# Changing a nanobody against an ArsR/SmtB transcription factor

The target is an ArsR/SmtB family transcription factor from Wielerella bovis, possibly just one domain of the protein. The binder is a nanobody of 116 residues.

Target sequence: MIILLIRQPENYVSGCLNCYICLVNNNQNKLQMLKTNLTDTQNTLEHTAQMLKAMSHPERLAILLELSRNEASLQELSQYTGLSPTQLSAHLTKMRQLGMVDYTRFMRIVQYRITSDIVRSVLKTLPQYPLERK

Starting nanobody: EVQLVESGGGLVQAGGSLRLSCAASGSISSDIIMGWYRQAPGKQRVVVASISSSGSTDYSNSVKGRFTISRDNAKNTVYLQMNSLKPEDTAVYYCWLLDDNDKQYWGQGTQVTVSS

The predicted pose of the binder on its target:
């Protein structure tokens, strides 16, 4: 029935209807603020999706599980995960670009740590995997 | 398939500046990270700077404030402006690209030598 398809857009248009109502009801300042808020929400969802996508790779997940236990150097992560330094560097560069991890430098020692509360929260929901250390 | 062509590099006195360039060609996905690694004699190859397709930049602490990475999205070209160069910056500098499938691509490297 064509009528049901036409009525169906109300659920999908409620966000658009809210944007339309704001456009009709208001001065320019309110309109600009609402447009900014919608853009910020979309960017936040996209950023979170990118972090979740990065976490889904088994090698990155292994790195993150080790970092959830303790901060670690690149050498320690290589020993714990079995990944080469260049593979680790690529993963860590990607995760740093996404704000998921960062490092601190003490003298010549660089140690990585998780810096995203979202990443920590997701890791807490996972089972504890048997990881070899030392 | 991605190919990286580097230019720049050379000998410079401490305190001087150099600009490296790297052009990527071939089948390039839209969601890539490009950057620079360096390898000093007897050392591991380490990241210097990276830039995402969205323009987000990241730097190693040893180069922050002295080096600037930038990209030309239309040309898939990345630049590394190196200012206030130190002898510790002496290394082979490699252009690097990480594609959507986490495959790494490397340039042939260019020598940067900073004399005291």
């Amino acid at each position: 029935m064509i009528i049901l398809l036409i009525r169906q857009p109300e659920n999908y248009v409620s966000g658009c209807l809210n944007c339309y109502i704001c456009l009709v009801n208001n001065n320019q300042n309110k309109l600009q603020m609402l447009k900014t808020n919608l853009t910020d929400t979309q960017n936040t969802l996209e950023h979170t999706a990118q972090m979740l996508k990065a976490m889904s790779h088994p090698e990155r997940l292994a790195i993150l599980l080790e970092l959830s236990r303790n901060e670690a150097s690149l050498q320690e992560l290589s020993q714990y995960t079995g990944l080469s330094p260049t593979q680790l560097s690529a993963h860590l560069t990607k995760m740093r670009q996404l704000g998921m991890v960062d490092y601190t430098r003490f003298m010549r020692i660089v140690q990585y740590r998780i810096t995203s509360d979202i990443v920590r929260s997701v890791l807490k929901t996972l089972p504890q995997y048997p990881l070899e250390r030392k | 398939e991605v190919q990286l062509v580097e230019s720049g590099g050379g000998l410079v006195q401490a305190g001087g500046s150099l600009r490296l360039s790297c052009a990527a060609s071939g089948s390039i996905s839209s969601d890539i990270i490009m950057g620079w690694y360096r390898q000093a004699p007897g050392k591991q190859r380490v990241v210097v700077a990276s830039i995402s397709s969205s323009g987000s930049t990241d730097y190693s602490n040893s180069v922050k404030g002295r080096f600037t990475i930038s990209r030309d999205n239309a040309k898939n070209t990345v630049y590394l402006q190196m200012n206030s160069l130190k002898p510790e910056d002496t290394a082979v500098y490699y252009c690097w690209l990480l594609d959507d499938n986490d495959k790494q691509y490397w340039g042939q490297g260019t020598q940067v030598t900073v004399s005291s």

The site on the target is mostly helical, comprising R60 and a stretch from P85 to Q97, with H57 in a loop and Y103 and R105 in strands. Numbering runs sequentially along each chain and follows no antibody scheme.

All structures and binding outcomes here are computed, not measured. Every change is made in the nanobody, and each variant is built from and compared with the template, the best design so far.

## I51→V, S52→Y, S56→A and D102→R

In CDR2, I51 and S52 graze the target's Q97, while S56 hydrogen-bonds to it. In CDR3, D102 forms salt bridges with the target's R60 and K94. The result is a large predicted loss, and the variant has no reliable pose. Arginine may be repelled by those basic neighbours, though the four changes cannot be separated.

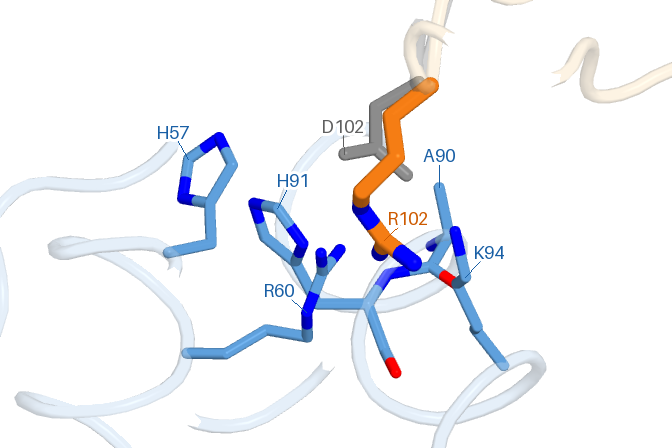
D102→R is laid onto the template's pose, with the old side chain gray, the new one orange and target residues, including R60 and K94, blue. Dashes in these pictures mark polar contacts in a single prediction; some don't hold up in repeat predictions, and the text doesn't count them.

## I32→D, I33→F, D58→E and Q104→M

In CDR1, I32 has no lasting contact and I33 rests on the target's K94. D58 in CDR2 pairs with the target's R96, and Q104 in CDR3 lies against its A90. Predicted binding is greatly reduced. The nanobody cannot be placed with confidence, so no contacts show which change is responsible.

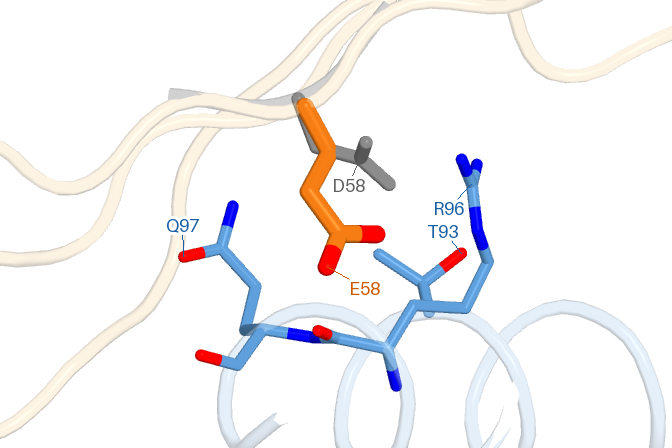
D58→E is laid onto the template's pose beside the target's T93, R96 and Q97.

## L98→F

L98 in CDR3 packs against the target's K94. This change is favored by the calculation, and the variant becomes the template. F98 reaches the target's A90 as well as K94, and D102 now also lies against its H57. The broad ring probably covers more of the nonpolar surface offered by the alanine's methyl group and the lysine's carbon chain.

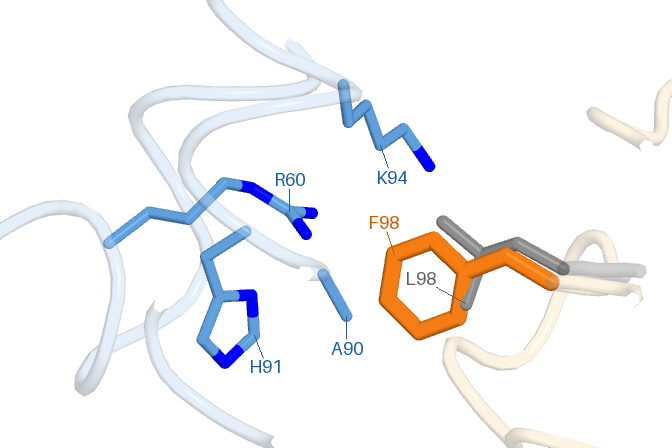
L98→F is shown with the target's R60, A90, H91 and K94.

## S52→R, W96→F, F98→Y and D102→K

S52 skims the target's Q97. In CDR3, W96 covers the target's A90 and T93, F98 its A90 and K94, and D102 meets its H57, R60 and K94. The calculation strongly disfavors the combination and gives no dependable pose. Adding positive charge against a basic surface is a plausible cause, but the altered rings may also matter.

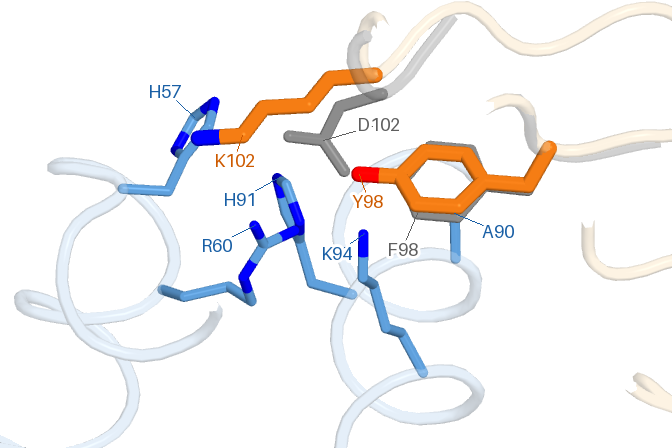
D102→K and F98→Y are laid onto the template's pose near the target's R60, A90 and K94.

## D102→S

Here only D102 changes, the aspartate that touches the target's H57 and pairs with its R60 and K94. A large predicted loss follows. S102 still contacts H57, hydrogen-bonds to it and R60, and makes a backbone hydrogen bond with the target's Q87. F98 gains contact with the target's H91, while framework N61 stops packing on its Y103. Neutral hydrogen bonds apparently cannot replace the salt bridges.

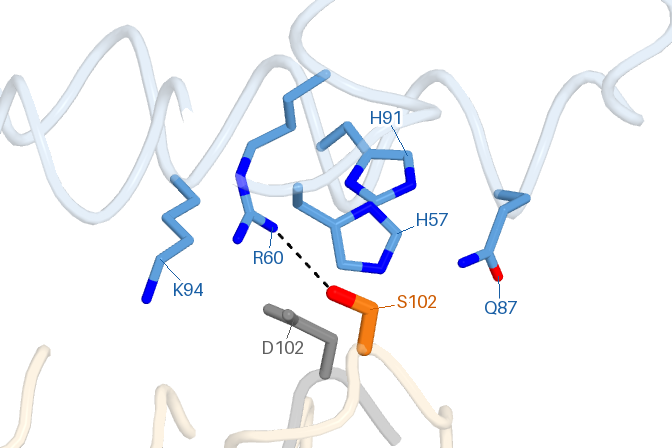
D102→S is shown among the target's H57, R60, Q87 and K94.

## I33→V, S50→N, D58→Y and D102→V

I33 leans on the target's K94, and S50 in CDR2 hydrogen-bonds to its Q97. D58 pairs with the target's R96, and D102 with its R60 and K94. Predicted binding falls sharply, and the pose is uncertain. Removing both acidic side chains rules out their salt bridges, which may explain part of the loss.

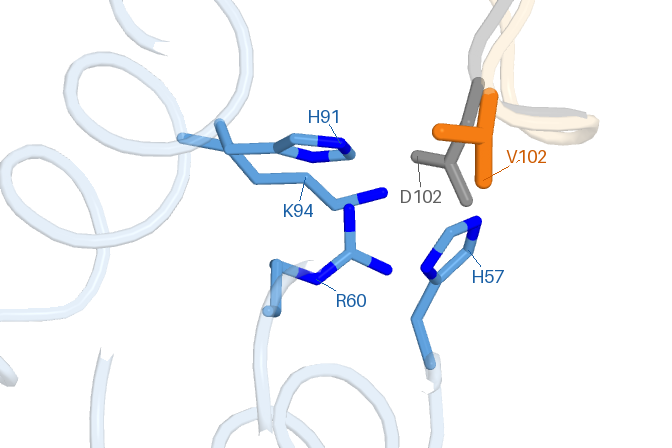
D102→V is laid onto the template's pose near the target's H57, R60 and K94.

## I33→Q

The CDR1 isoleucine sits against the target's K94. Glutamine in its place is heavily disfavored by the calculation. No trustworthy pose emerges, but a reasonable inference is that a flexible, polar side chain fits the lysine's carbon chain less well than isoleucine does.

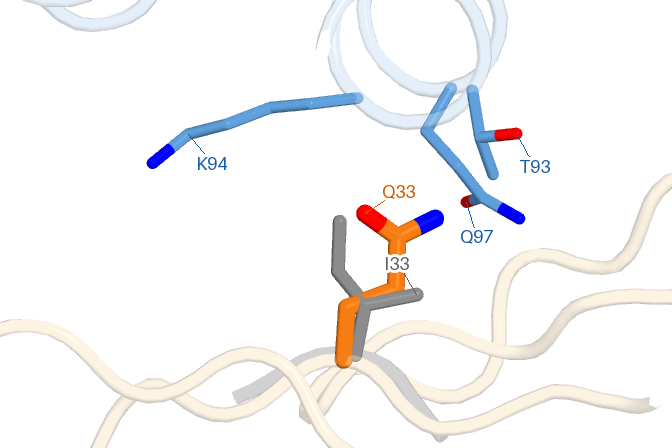
I33→Q is laid onto the template's pose beside the target's T93, K94 and Q97.

## S50→N, S56→Q, W96→S and Q104→A

Both CDR2 serines hydrogen-bond to the target's Q97. W96 covers the target's A90 and T93, and Q104 touches A90 and bonds to the backbone of the target's T86. The predicted loss is large, and the nanobody adopts a different pose. N50 now meets the target's F106, Q56 meets its M107, A104 brushes its E76, and S96 has no stable partner. Replacing so many anchors at once probably undermines the original fit.

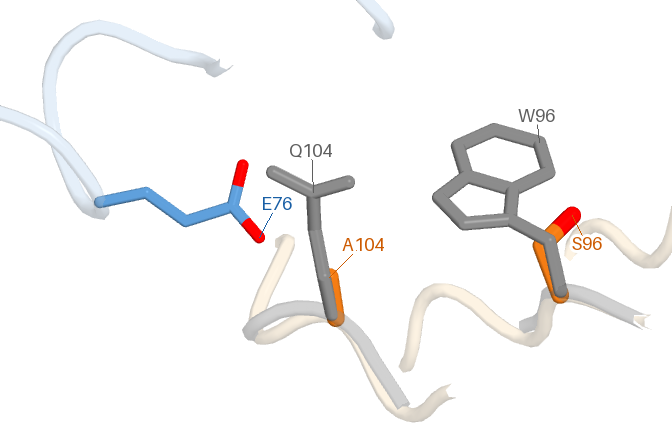
Q104→A and W96→S are shown with the target's E76, with the old binder laid onto the new pose.

## W96→H

The CDR3 tryptophan spans the target's A90 and T93. With histidine, predicted binding is much reduced and no convincing pose is found. The smaller, more polar ring presumably covers this patch of helix poorly.

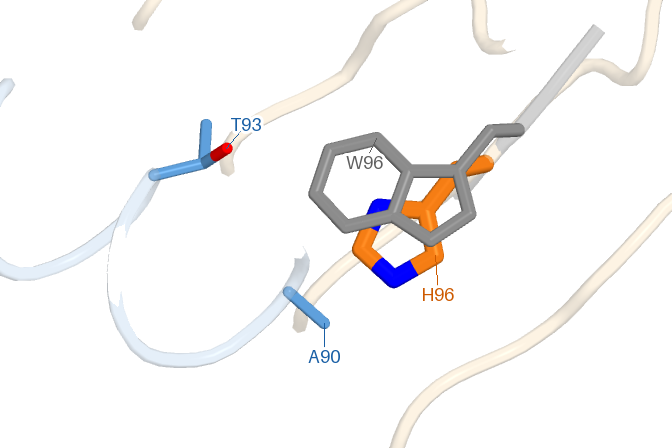
W96→H is shown with the target's A90 and T93.

## S52→N, Y59→L, F98→W and D102→E

In CDR2, S52 lightly touches the target's Q97, and Y59 its R96 and Y103. F98 packs on the target's A90 and K94, next to the salt bridges of D102. This set brings a large predicted loss, without a reliable pose. Keeping a ring at 98 and an acid at 102 is not enough here. Both are bigger and may crowd each other, but neither is tested alone.

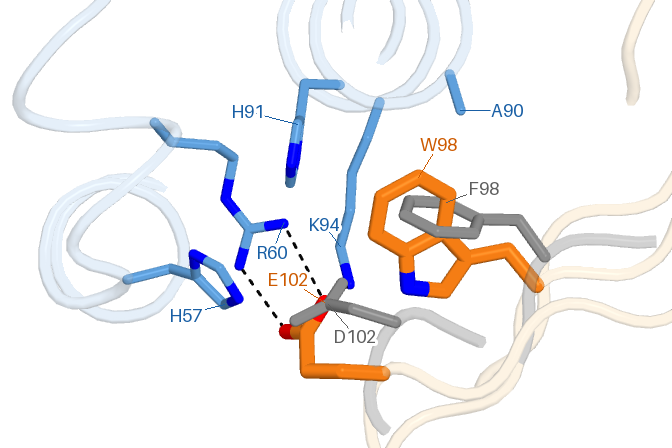
F98→W and D102→E are shown near the target's H57, R60, A90 and K94.

## I51→L, S52→G, S56→T and D58→L

All four positions lie in CDR2. I51 and S52 graze the target's Q97, S56 hydrogen-bonds to it, and D58 pairs with the target's R96. Predicted binding is improved, and this variant takes over as the template, keeping F98.

L51 remains marginal, but G52 makes a backbone hydrogen bond with Q97. T56 keeps a backbone bond to Q97 and packs against it, while L58 trades the salt bridge for packing on R96 and Q97. The loop seems to fit more closely around the glutamine, although the credit belongs to the changes as a group.

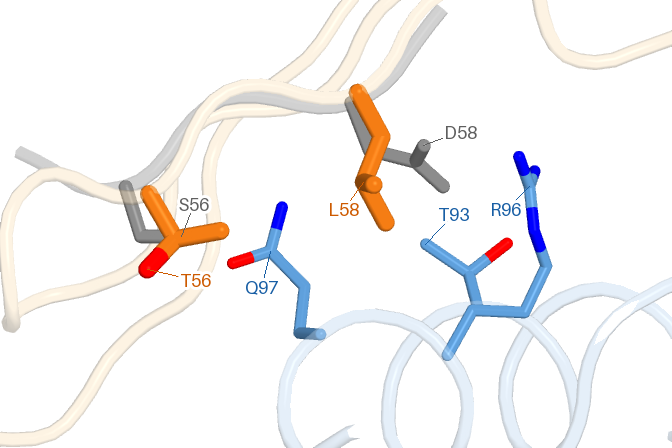
D58→L and S56→T are shown with the target's T93, R96 and Q97.

## S50→T, G52→E, L58→D and F98→M

S50 and G52 hydrogen-bond to the target's Q97, L58 lies on its R96 and Q97, and F98 on its A90 and K94. The variant is strongly disfavored by the calculation and cannot be positioned reliably. Extra bulk around Q97 and loss of the ring at 98 are both possible causes.

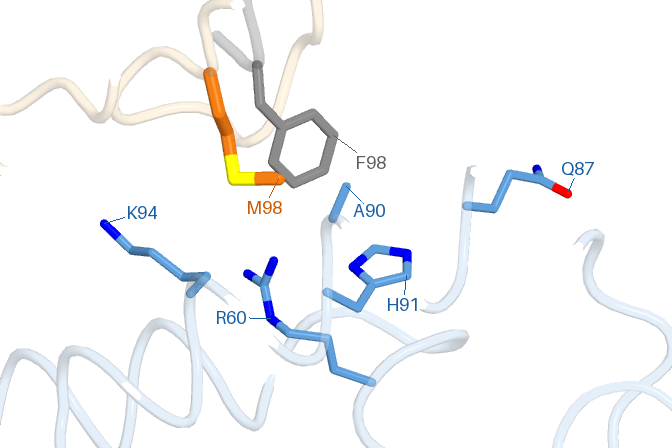
F98→M is shown near the target's A90, H91 and K94.

## F98→D

The CDR3 phenylalanine covers the target's A90 and K94. Aspartate produces a large predicted loss. D98 touches K94 and forms a salt bridge with it, and the nanobody's D99, D100 and W106 gain contacts with the target's K94, K53 and T86, respectively. However, neither position 98 nor Q104 now packs on A90, Q104 loses its bond to T86, and T56 stops packing on the target's Q97. The new charge pair seems a poor trade for that coverage.

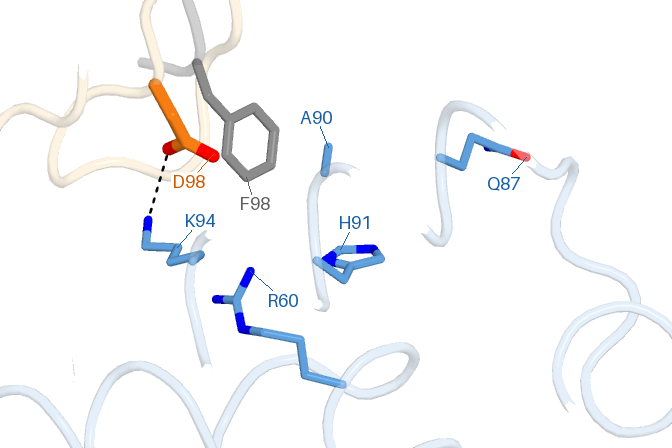
F98→D is shown with the target's R60, A90 and K94.

## S50→R

S50 in CDR2 holds the target's Q97 through backbone and side-chain hydrogen bonds. Predicted binding drops steeply with arginine, and there is no credible pose. A long, positive side chain is probably hard to accommodate here, near the target's K94 and R96.

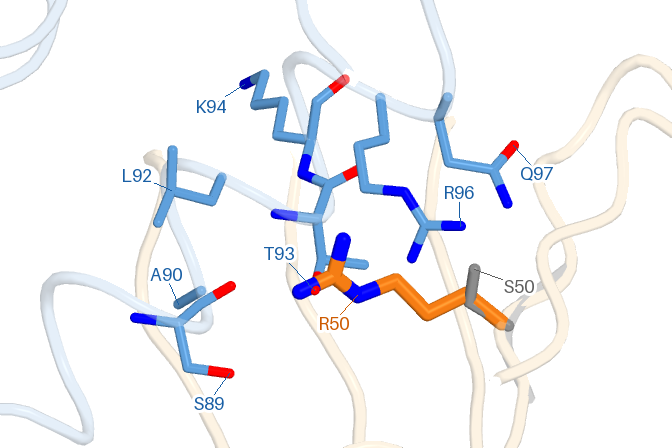
S50→R is laid onto the template's pose among the target's T93, K94, R96 and Q97.

## I32→D, T56→S, L58→D and F98→L

I32 has no steady partner. T56 contacts the target's Q97, L58 its R96 and Q97, and F98 its A90 and K94, and these three revert to their starting residues. The outcome is a large predicted loss.

D32 also finds no partner, S56 hydrogen-bonds to Q97, and D58 restores the salt bridge with R96. L98 touches both A90 and K94, but D102 no longer packs on the target's H57. Weaker packing is a likely cause, though an indirect effect of D32 cannot be excluded.

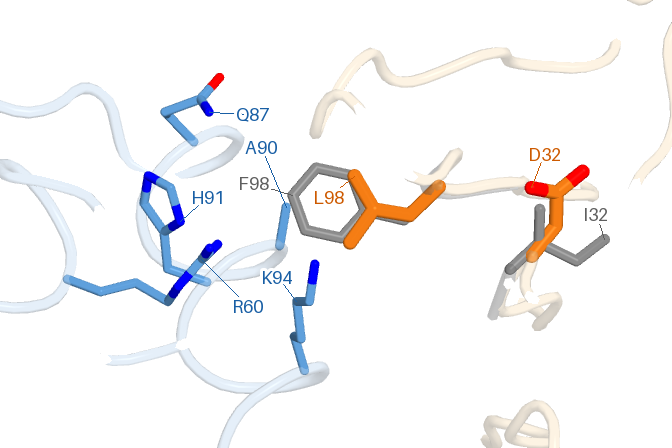
F98→L and I32→D are shown with target residues including A90 and K94.

## S50→D

The serine's hydrogen bonds to the target's Q97 are again at stake. Aspartate is strongly disfavored by the calculation. D50 keeps a hydrogen bond to Q97 and packs on the target's T93, but the backbone bond is gone. It gains no salt bridge, so partly burying its charge may be costly.

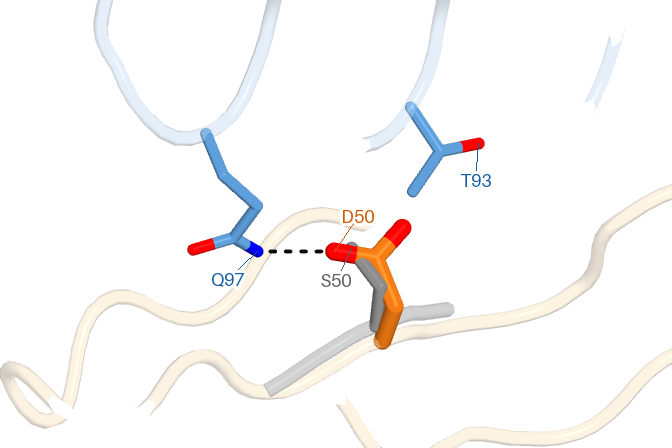
S50→D is shown beside the target's T93 and Q97.

## G52→T

G52 in CDR2 makes a backbone hydrogen bond with the target's Q97. Predicted binding is reduced, though less severely than in the other losses. T52 packs on Q97 without that bond, while I33 and T56 stop packing on Q97 and T56 loses its backbone bond too. The branched side chain probably holds the glutamine away from its other partners.

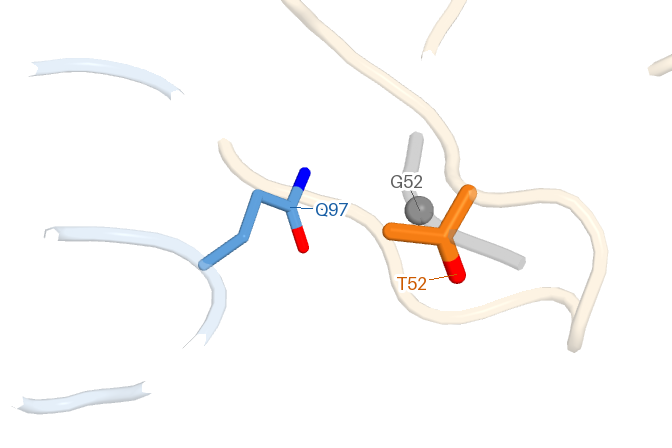
G52→T is shown against the target's Q97.

## L58→S

L58 in CDR2 rests on the target's R96 and Q97. Serine gives a large predicted loss. S58 hydrogen-bonds to R96 but no longer packs on either residue, and framework K64 comes close to the like charge of R96. Leucine's nonpolar bulk appears to be worth more than this hydrogen bond.

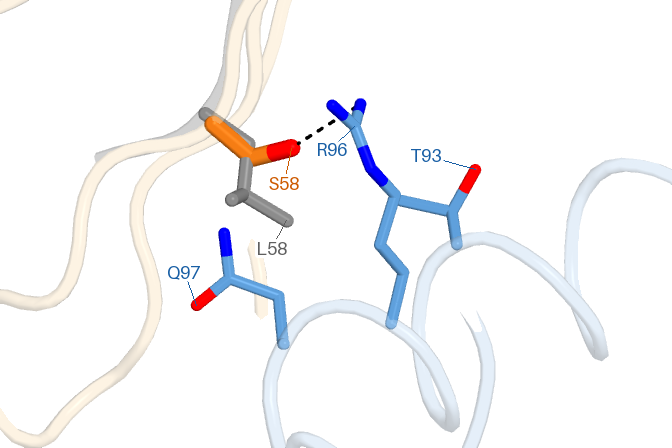
L58→S is shown with the target's T93, R96 and Q97.

## The resulting design

The best design carries L98→F together with I51→L, S52→G, S56→T and D58→L. Its predicted binding is far better than that of the starting nanobody, and its interface is modelled with confidence.

Final nanobody: EVQLVESGGGLVQAGGSLRLSCAASGSISSDIIMGWYRQAPGKQRVVVASLGSSGTTLYSNSVKGRFTISRDNAKNTVYLQMNSLKPEDTAVYYCWLFDDNDKQYWGQGTQVTVSS

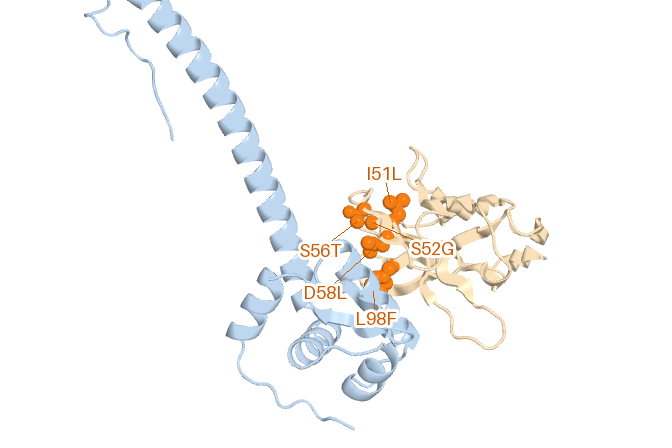
The whole final complex has the target in pale blue, the binder in pale orange and the side chains that differ from the start as orange spheres.

## What this target wants from a binder

On the helical face formed by the target's A90, T93 and K94, the predictions favor nonpolar cover: isoleucine at binder position 33, tryptophan at 96 and phenylalanine at 98. Beside it, the target's R60 and K94 are best matched by aspartate at binder position 102.

Around the target's Q97, the calculation favors small residues that allow backbone hydrogen bonds, namely S50 and G52, alongside T56 and a leucine at 58 that covers the target's R96 and Q97. The separate value of T56 and L51 is unknown. The modelled interface also includes the binder's Q104 against the target's T86, Q87 and A90, and framework Y37 and N61 against its S89 and Y103, though none of these is changed alone.

The predictions argue against charged side chains at binder position 50, added bulk at 52, giving up the aspartate at 102, and polar replacements at 33, 58, 96 or 98. At this site, a new hydrogen bond or salt bridge is not expected to make up for lost packing.